Client: The target is a DUF2513 domain-containing protein from Yersiniaceae: MSNIDKFNEFAGRVFGILYEEFPIPTNINVGDILGDPDLYNTTGIPPEMADDADIAGYTVVWLRQSGYLDMLNQDISLNEFYNVVLTAKGLEVLKAIPDSLTPRSSPLGTQIADAVKSGAKETVSSLVNQALSTGIKLAASSVGIDI

The starting minibinder is: MKFSKEDLEFRKKRGKEILEKLEKAEKNEDQIKYIIELKQILGLPQGPSAPRRFNKEAVKDYAKKYIDVALKIHEEDEEFKNSKFYKYIKKKLE

In silico complex, binder last:
Amino acid sequence: MSNIDKFNEFAGRVFGILYEEFPIPTNINVGDILGDPDLYNTTGIPPEMADDADIAGYTVVWLRQSGYLDMLNQDISLNEFYNVVLTAKGLEVLKAIPDSLTPRSSPLGTQIADAVKSGAKETVSSLVNQALSTGIKLAASSVGIDI
Amino acid sequence: MKFSKEDLEFRKKRGKEILEKLEKAEKNEDQIKYIIELKQILGLPQGPSAPRRFNKEAVKDYAKKYIDVALKIHEEDEEFKNSKFYKYIKKKLE
């Protein structure tokens, strides 16, 4: 599985958590992102999961730098993120209703959260791609308005 | 990670300060700051999953979990397990 495929899955888990908690800031651990919230309660991050843990941590950092979320603090090791909340851009993207999903259309954020809970990883990845595409389109429209 | 005796003496002094500040912390950002410092002074690369939101009770309960995690992570370090540093932290959080 490629890094971009892992990024899509992990971003979906982050989006799902934050959308369901919005507007209340929430704490996120790498175990939450990897789908194993008890990961460190046993023996810490297994060596075979070290690369996945790194990608998970950098996914949160990238989403913050790209304007989808804010957070108060992060752990030096990129394993723990505190008081994480969607930005206006993140919320706007996740409130969008995809055109292809009538008659059961719901906000993209709701669909991501549901897909994560059901373990539908390819659905999560597809929905994340739609979310990020929408974010790019919103940025382009803002620049066009300013001219 | 393996601790020296000198390092453990420094960590006892610092740990006492961290726990006093954590007990007094009323703002969420101070609670987070001192939880992070507690993890670092215990030499933990990662802690258990934090509760989704901290309040005074949740912070206290979460800090207690660090005792068990530290014991597991440093289980082969007899200097750490027998140190006045670890014993002090364990006693204050129990």

Consultant: Every structure and binding outcome here is a computed prediction, not a measurement.

Client: Assume the binder gets A50→G, F54→R and K72→F. In its loop, A50 rests against target N27 and F54 against target Y82, while K72, in helix 3, has no steady partner. Is binding predicted to drop?

Consultant: Yes, it's predicted to drop, and the mutant has no reliable placement. Losing the methyl and the aromatic ring may cost packing, but no single mutation can be blamed. The starting design remains the template.

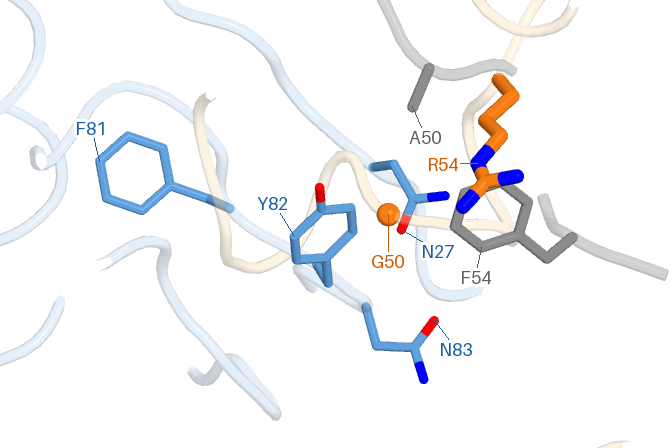
A50→G and F54→R near target N27 and Y82, overlaid on the template's pose, with old side chains gray, new ones orange and target residues blue. Dashes in these pictures mark polar contacts in a single prediction; the text follows the consensus of the predictions, so the two can differ.

Client: The binder's loop residue Q46 lies against target Y40 and I45. Should I expect Q46→L to leave binding intact, or change it?

Consultant: Expect it to stay about intact. Leucine keeps I45 and trades Y40 for target N79, apparently an even exchange. The template keeps Q46.

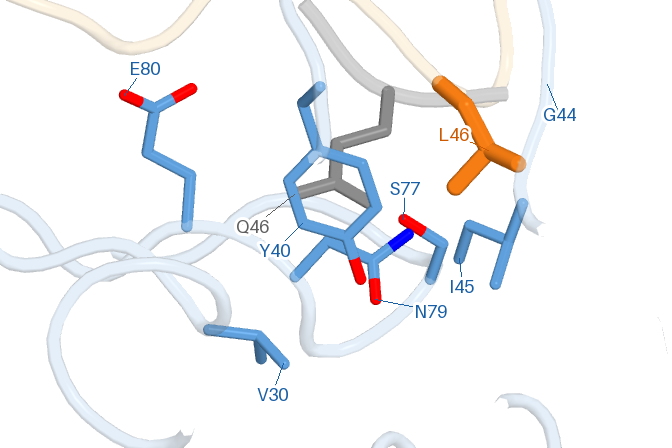
Q46→L beside target Y40, I45 and N79.

Client: Loop residue S49 only grazes target N29. Does S49→R weaken the interaction?

Consultant: No, the predicted interaction tightens. Arginine packs against target N29 and P37, hydrogen-bonds to P37's backbone and forms a salt bridge with D32. Its length and charge probably reach partners that serine cannot. Binder R52 also gains a salt bridge to target E21. This mutant becomes the template.

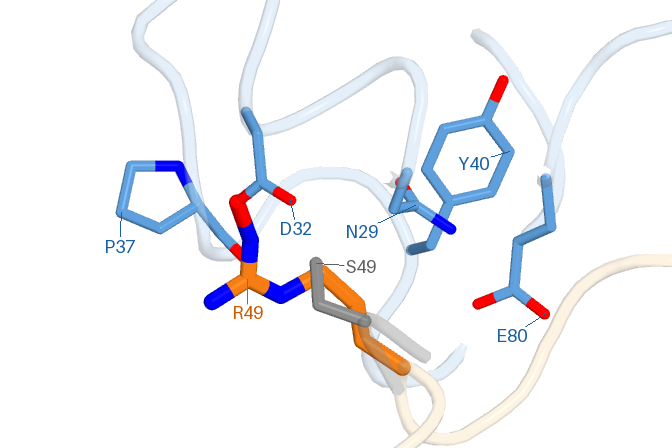
S49→R with target N29, D32 and P37.

Client: I36, in the binder's helix 2, sits against target N73 and Y82. Is I36→M an upgrade?

Consultant: No, a large predicted downgrade, with no dependable pose. Methionine is also hydrophobic, but its longer, unbranched chain may fit this patch poorly. I36 stays.

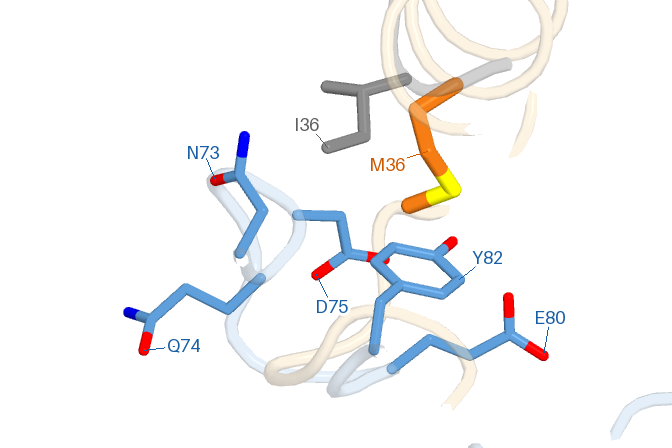
I36→M near target N73 and Y82, overlaid on the template's pose.

Client: In this template, Q46 touches target Y40, T43 and G44. Verdict on Q46→N?

Consultant: Beneficial, in the prediction. Asparagine keeps Y40 and G44 and hydrogen-bonds to target N79, though binder R49 stops packing against target P37. The shorter amide may be better placed for that bond, which leucine's side chain cannot make. N46 joins the template.

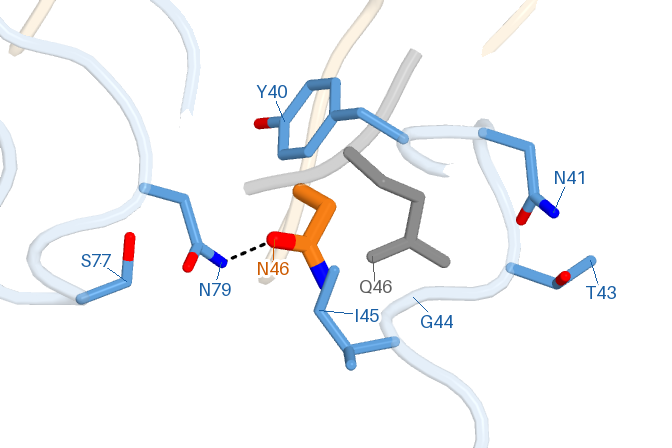
Q46→N among target Y40, G44 and N79.

Client: Loop residue R52 packs and pairs with target E21, and its backbone hydrogen-bonds to target T26 and N27. Assume R52→H is introduced. Is binding predicted to drop?

Consultant: Yes, it's predicted to drop. Histidine keeps the backbone bonds and hydrogen-bonds to E21 and T26, but the salt bridge goes. A mostly neutral ring seems a poor substitute for a positive charge, so R52 stays.

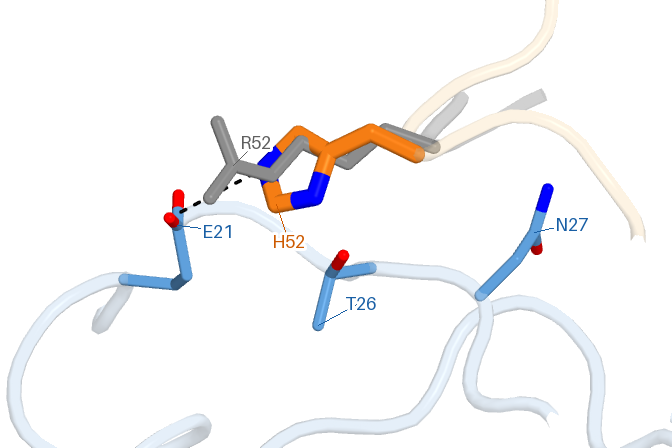
R52→H with target E21, T26 and N27.

Client: Q40, in helix 2, brushes target I76, and loop residue G47 brushes target Y40 and N41. Should I expect Q40→E with G47→D to leave binding intact, or change it?

Consultant: Expect a change, much for the worse. E40 finds no lasting partner. D47 hydrogen-bonds to target Y40 and Y82, but lies against E80 and close to D75. Repulsion among these acids is plausible, though neither mutation is tested alone. Both are dropped.

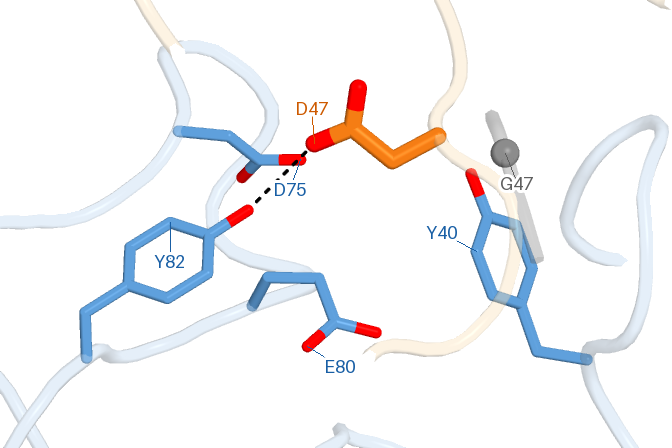
G47→D near target Y40, D75, E80 and Y82.

Client: Y62, in helix 3, makes only glancing contact with target Y82. Does Y62→Q weaken the interaction?

Consultant: No, the predicted interaction is essentially unaffected. Glutamine has no steady contact, while binder K39 gains a salt bridge to target E80 and binder P45 a backbone bond to target S77. The ring apparently adds little in this template, which keeps Y62.

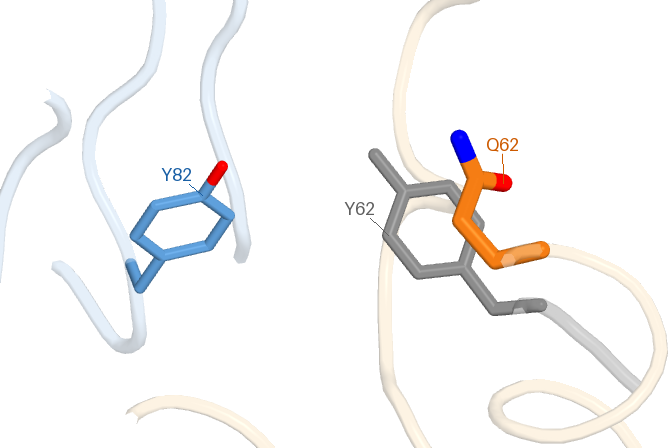
Y62→Q beside target Y82.

Client: Loop residue R53 forms a salt bridge with target E21 and leans on I24. Is R53→H an upgrade?

Consultant: No, a predicted downgrade. Histidine retains I24 and hydrogen-bonds to the backbone of target P25, but loses the salt bridge. E21 seems to favor a positive partner here too. R53 stays.

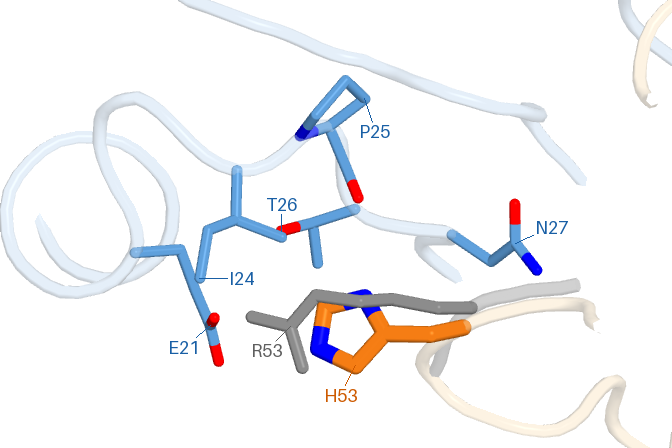
R53→H with target E21, I24 and P25.

Client: So I36 still meets target N73 and Y82, and R53 still meets E21 and I24. Verdict on I36→V with R53→E?

Consultant: Strongly detrimental in the prediction, with no trustworthy pose. A glutamate facing E21 would turn attraction into repulsion, although this pair alone cannot separate that from valine's effect. The template is unchanged.

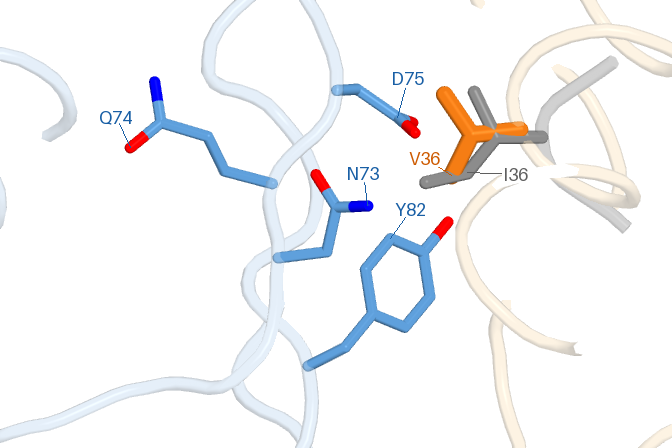
I36→V near target N73 and Y82.

Client: A50 now nestles against target N27 and E80, with a backbone hydrogen bond to E80. Assume A50→H is introduced. Is binding predicted to drop?

Consultant: Yes, it's predicted to drop sharply, and no convincing complex emerges. The space probably cannot take a ring. A50 stays.

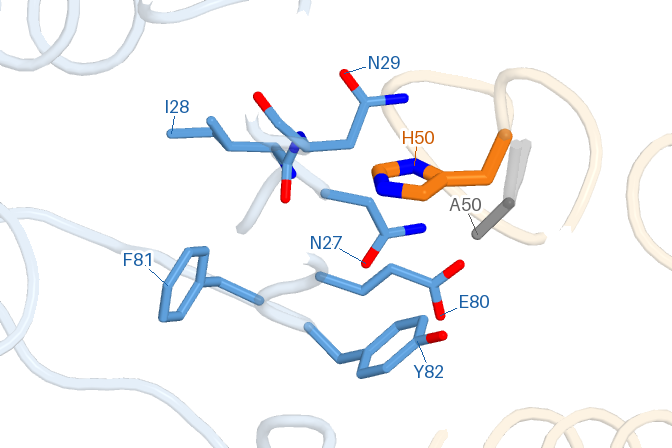
A50→H near target N27 and E80.

Client: P51's backbone bonds to target N27, and R52 holds target E21, T26 and N27. Should I expect P51→S with R52→M to leave binding intact, or change it?

Consultant: Expect a large change for the worse, leaving the pose uncertain. Serine may loosen the loop, and methionine cannot form the salt bridge, but their shares are unknown. Neither is kept.

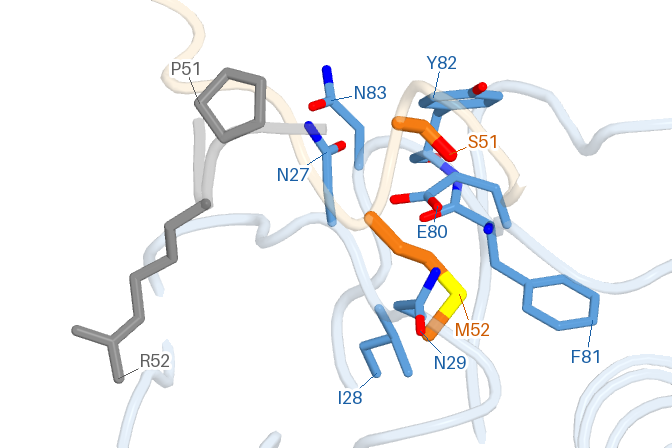
P51→S and R52→M near target N27, overlaid on the template's pose.

Client: I36 contacts target N73 and Y82, and loop residue P45 skims target S77. Does I36→V with P45→K weaken the interaction?

Consultant: No, the predicted interaction tightens. Valine keeps Y82, and K45's backbone hydrogen-bonds to S77. Binder R49 also gains a hydrogen bond to target N29. Replacing proline may let the loop settle, though the credit cannot be divided. Valine is tolerated here, which points to R53→E as the earlier problem. Both mutations enter the template.

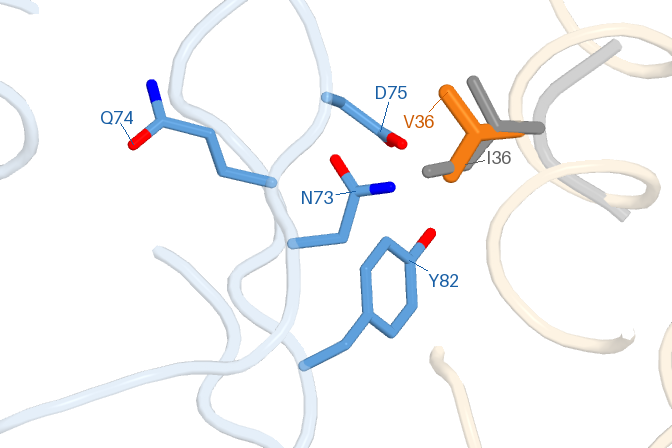
I36→V beside target N73 and Y82.

Client: Q40 now packs against target I76, while R52 has its E21 salt bridge and N27 backbone bond. Is Q40→L with R52→L an upgrade?

Consultant: No, a steep predicted downgrade. L40 keeps I76 and L52 keeps the backbone bond, but E21 is released, and binder G47, R49 and A50 each lose a contact. The missing charge is the likelier cause, given the histidine result at 52. The template stands.

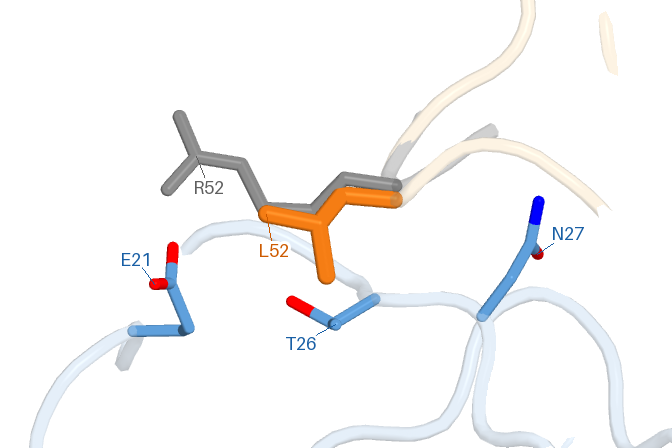
R52→L with target E21, T26 and N27.

Client: G47's backbone bonds to target Y40, neighboring P48 lightly touches target Y40 and E80, and R53 holds E21 and I24. Verdict on G47→V, P48→Q and R53→E together?

Consultant: Predicted to be very detrimental, with no settled pose. The charge reversal is again a suspect, and replacing glycine and proline could distort the loop. None is carried forward.

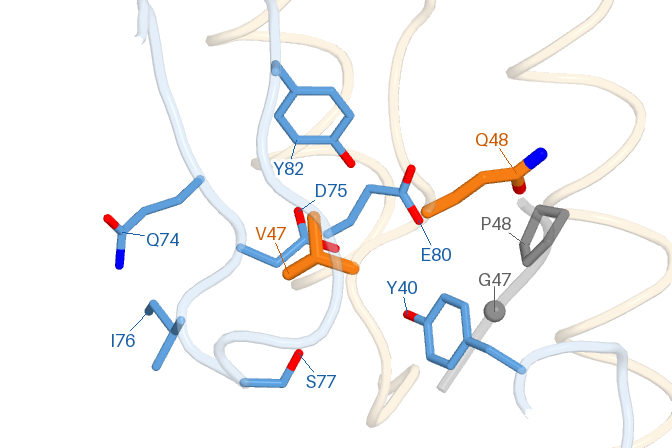
G47→V and P48→Q near target Y40 and E80, overlaid on the template's pose.

Client: K12, in helix 1, has no steady partner. In helix 2, N28 hydrogen-bonds to target N83 and Q40 rests on target I76. Assume K12→A, N28→L and Q40→N are introduced. Is binding predicted to drop?

Consultant: No, it's predicted to rise, and all three are kept. A12 has no steady contact, and L28 and N40 only graze their partners, so their own contacts don't explain the gain. The interface shifts elsewhere: binder Y66 and K45's backbone bond to target Y40, and G47's backbone switches from Y40 to N41. Binder N46 and R49 lose their hydrogen bonds to target N79 and N29.

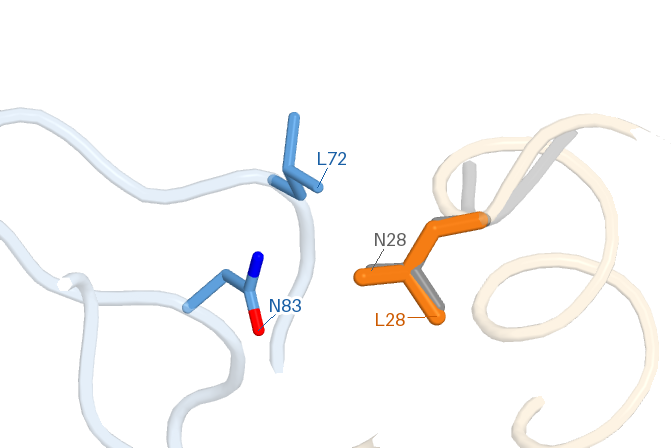
N28→L near target L72 and N83.

Client: Which design is best overall?

Consultant: That last mutant, carrying K12→A, N28→L, I36→V, Q40→N, P45→K, Q46→N and S49→R. It has a confidently modelled interface and is predicted to bind far better than the start: MKFSKEDLEFRAKRGKEILEKLEKAEKLEDQIKYIVELKNILGLKNGPRAPRRFNKEAVKDYAKKYIDVALKIHEEDEEFKNSKFYKYIKKKLE

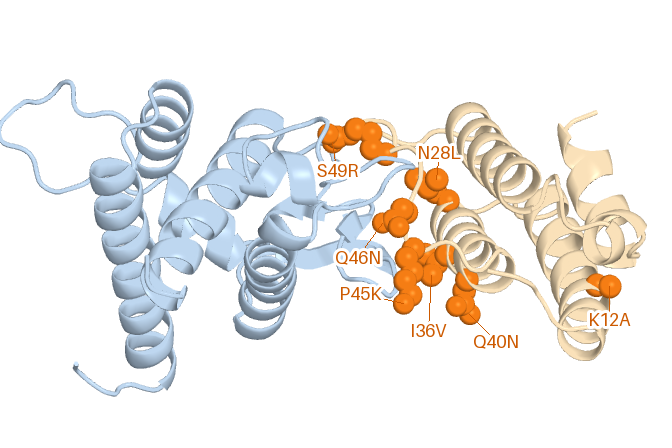
The final complex, with the target pale blue, the binder pale orange and side chains that differ from the start as orange spheres.

Client: What does this target want from a binder?

Consultant: The predictions favor positive side chains facing its acids: binder R52 and R53 at target E21, R49 at D32, and K39 at D75. They favor a loop whose backbone bonds to the target, with positions 45 and 47 meeting Y40 and N41, and 50 to 52 meeting E80, N27 and T26. That loop fares best with asparagine at 46, a small alanine at 50, and its glycine at 47 and proline at 51 retained, though those two are only changed in combinations.

Binder I32, F54 and a compact, branched residue at 36 cover target Y82. Binder Y62 and Y66 add hydrogen bonds, though Y62 appears replaceable in an earlier template. The predictions argue against methionine at 36, bulk at 50, losing the positive charge at 52 or 53, and probably acids near target E21, D75 or E80.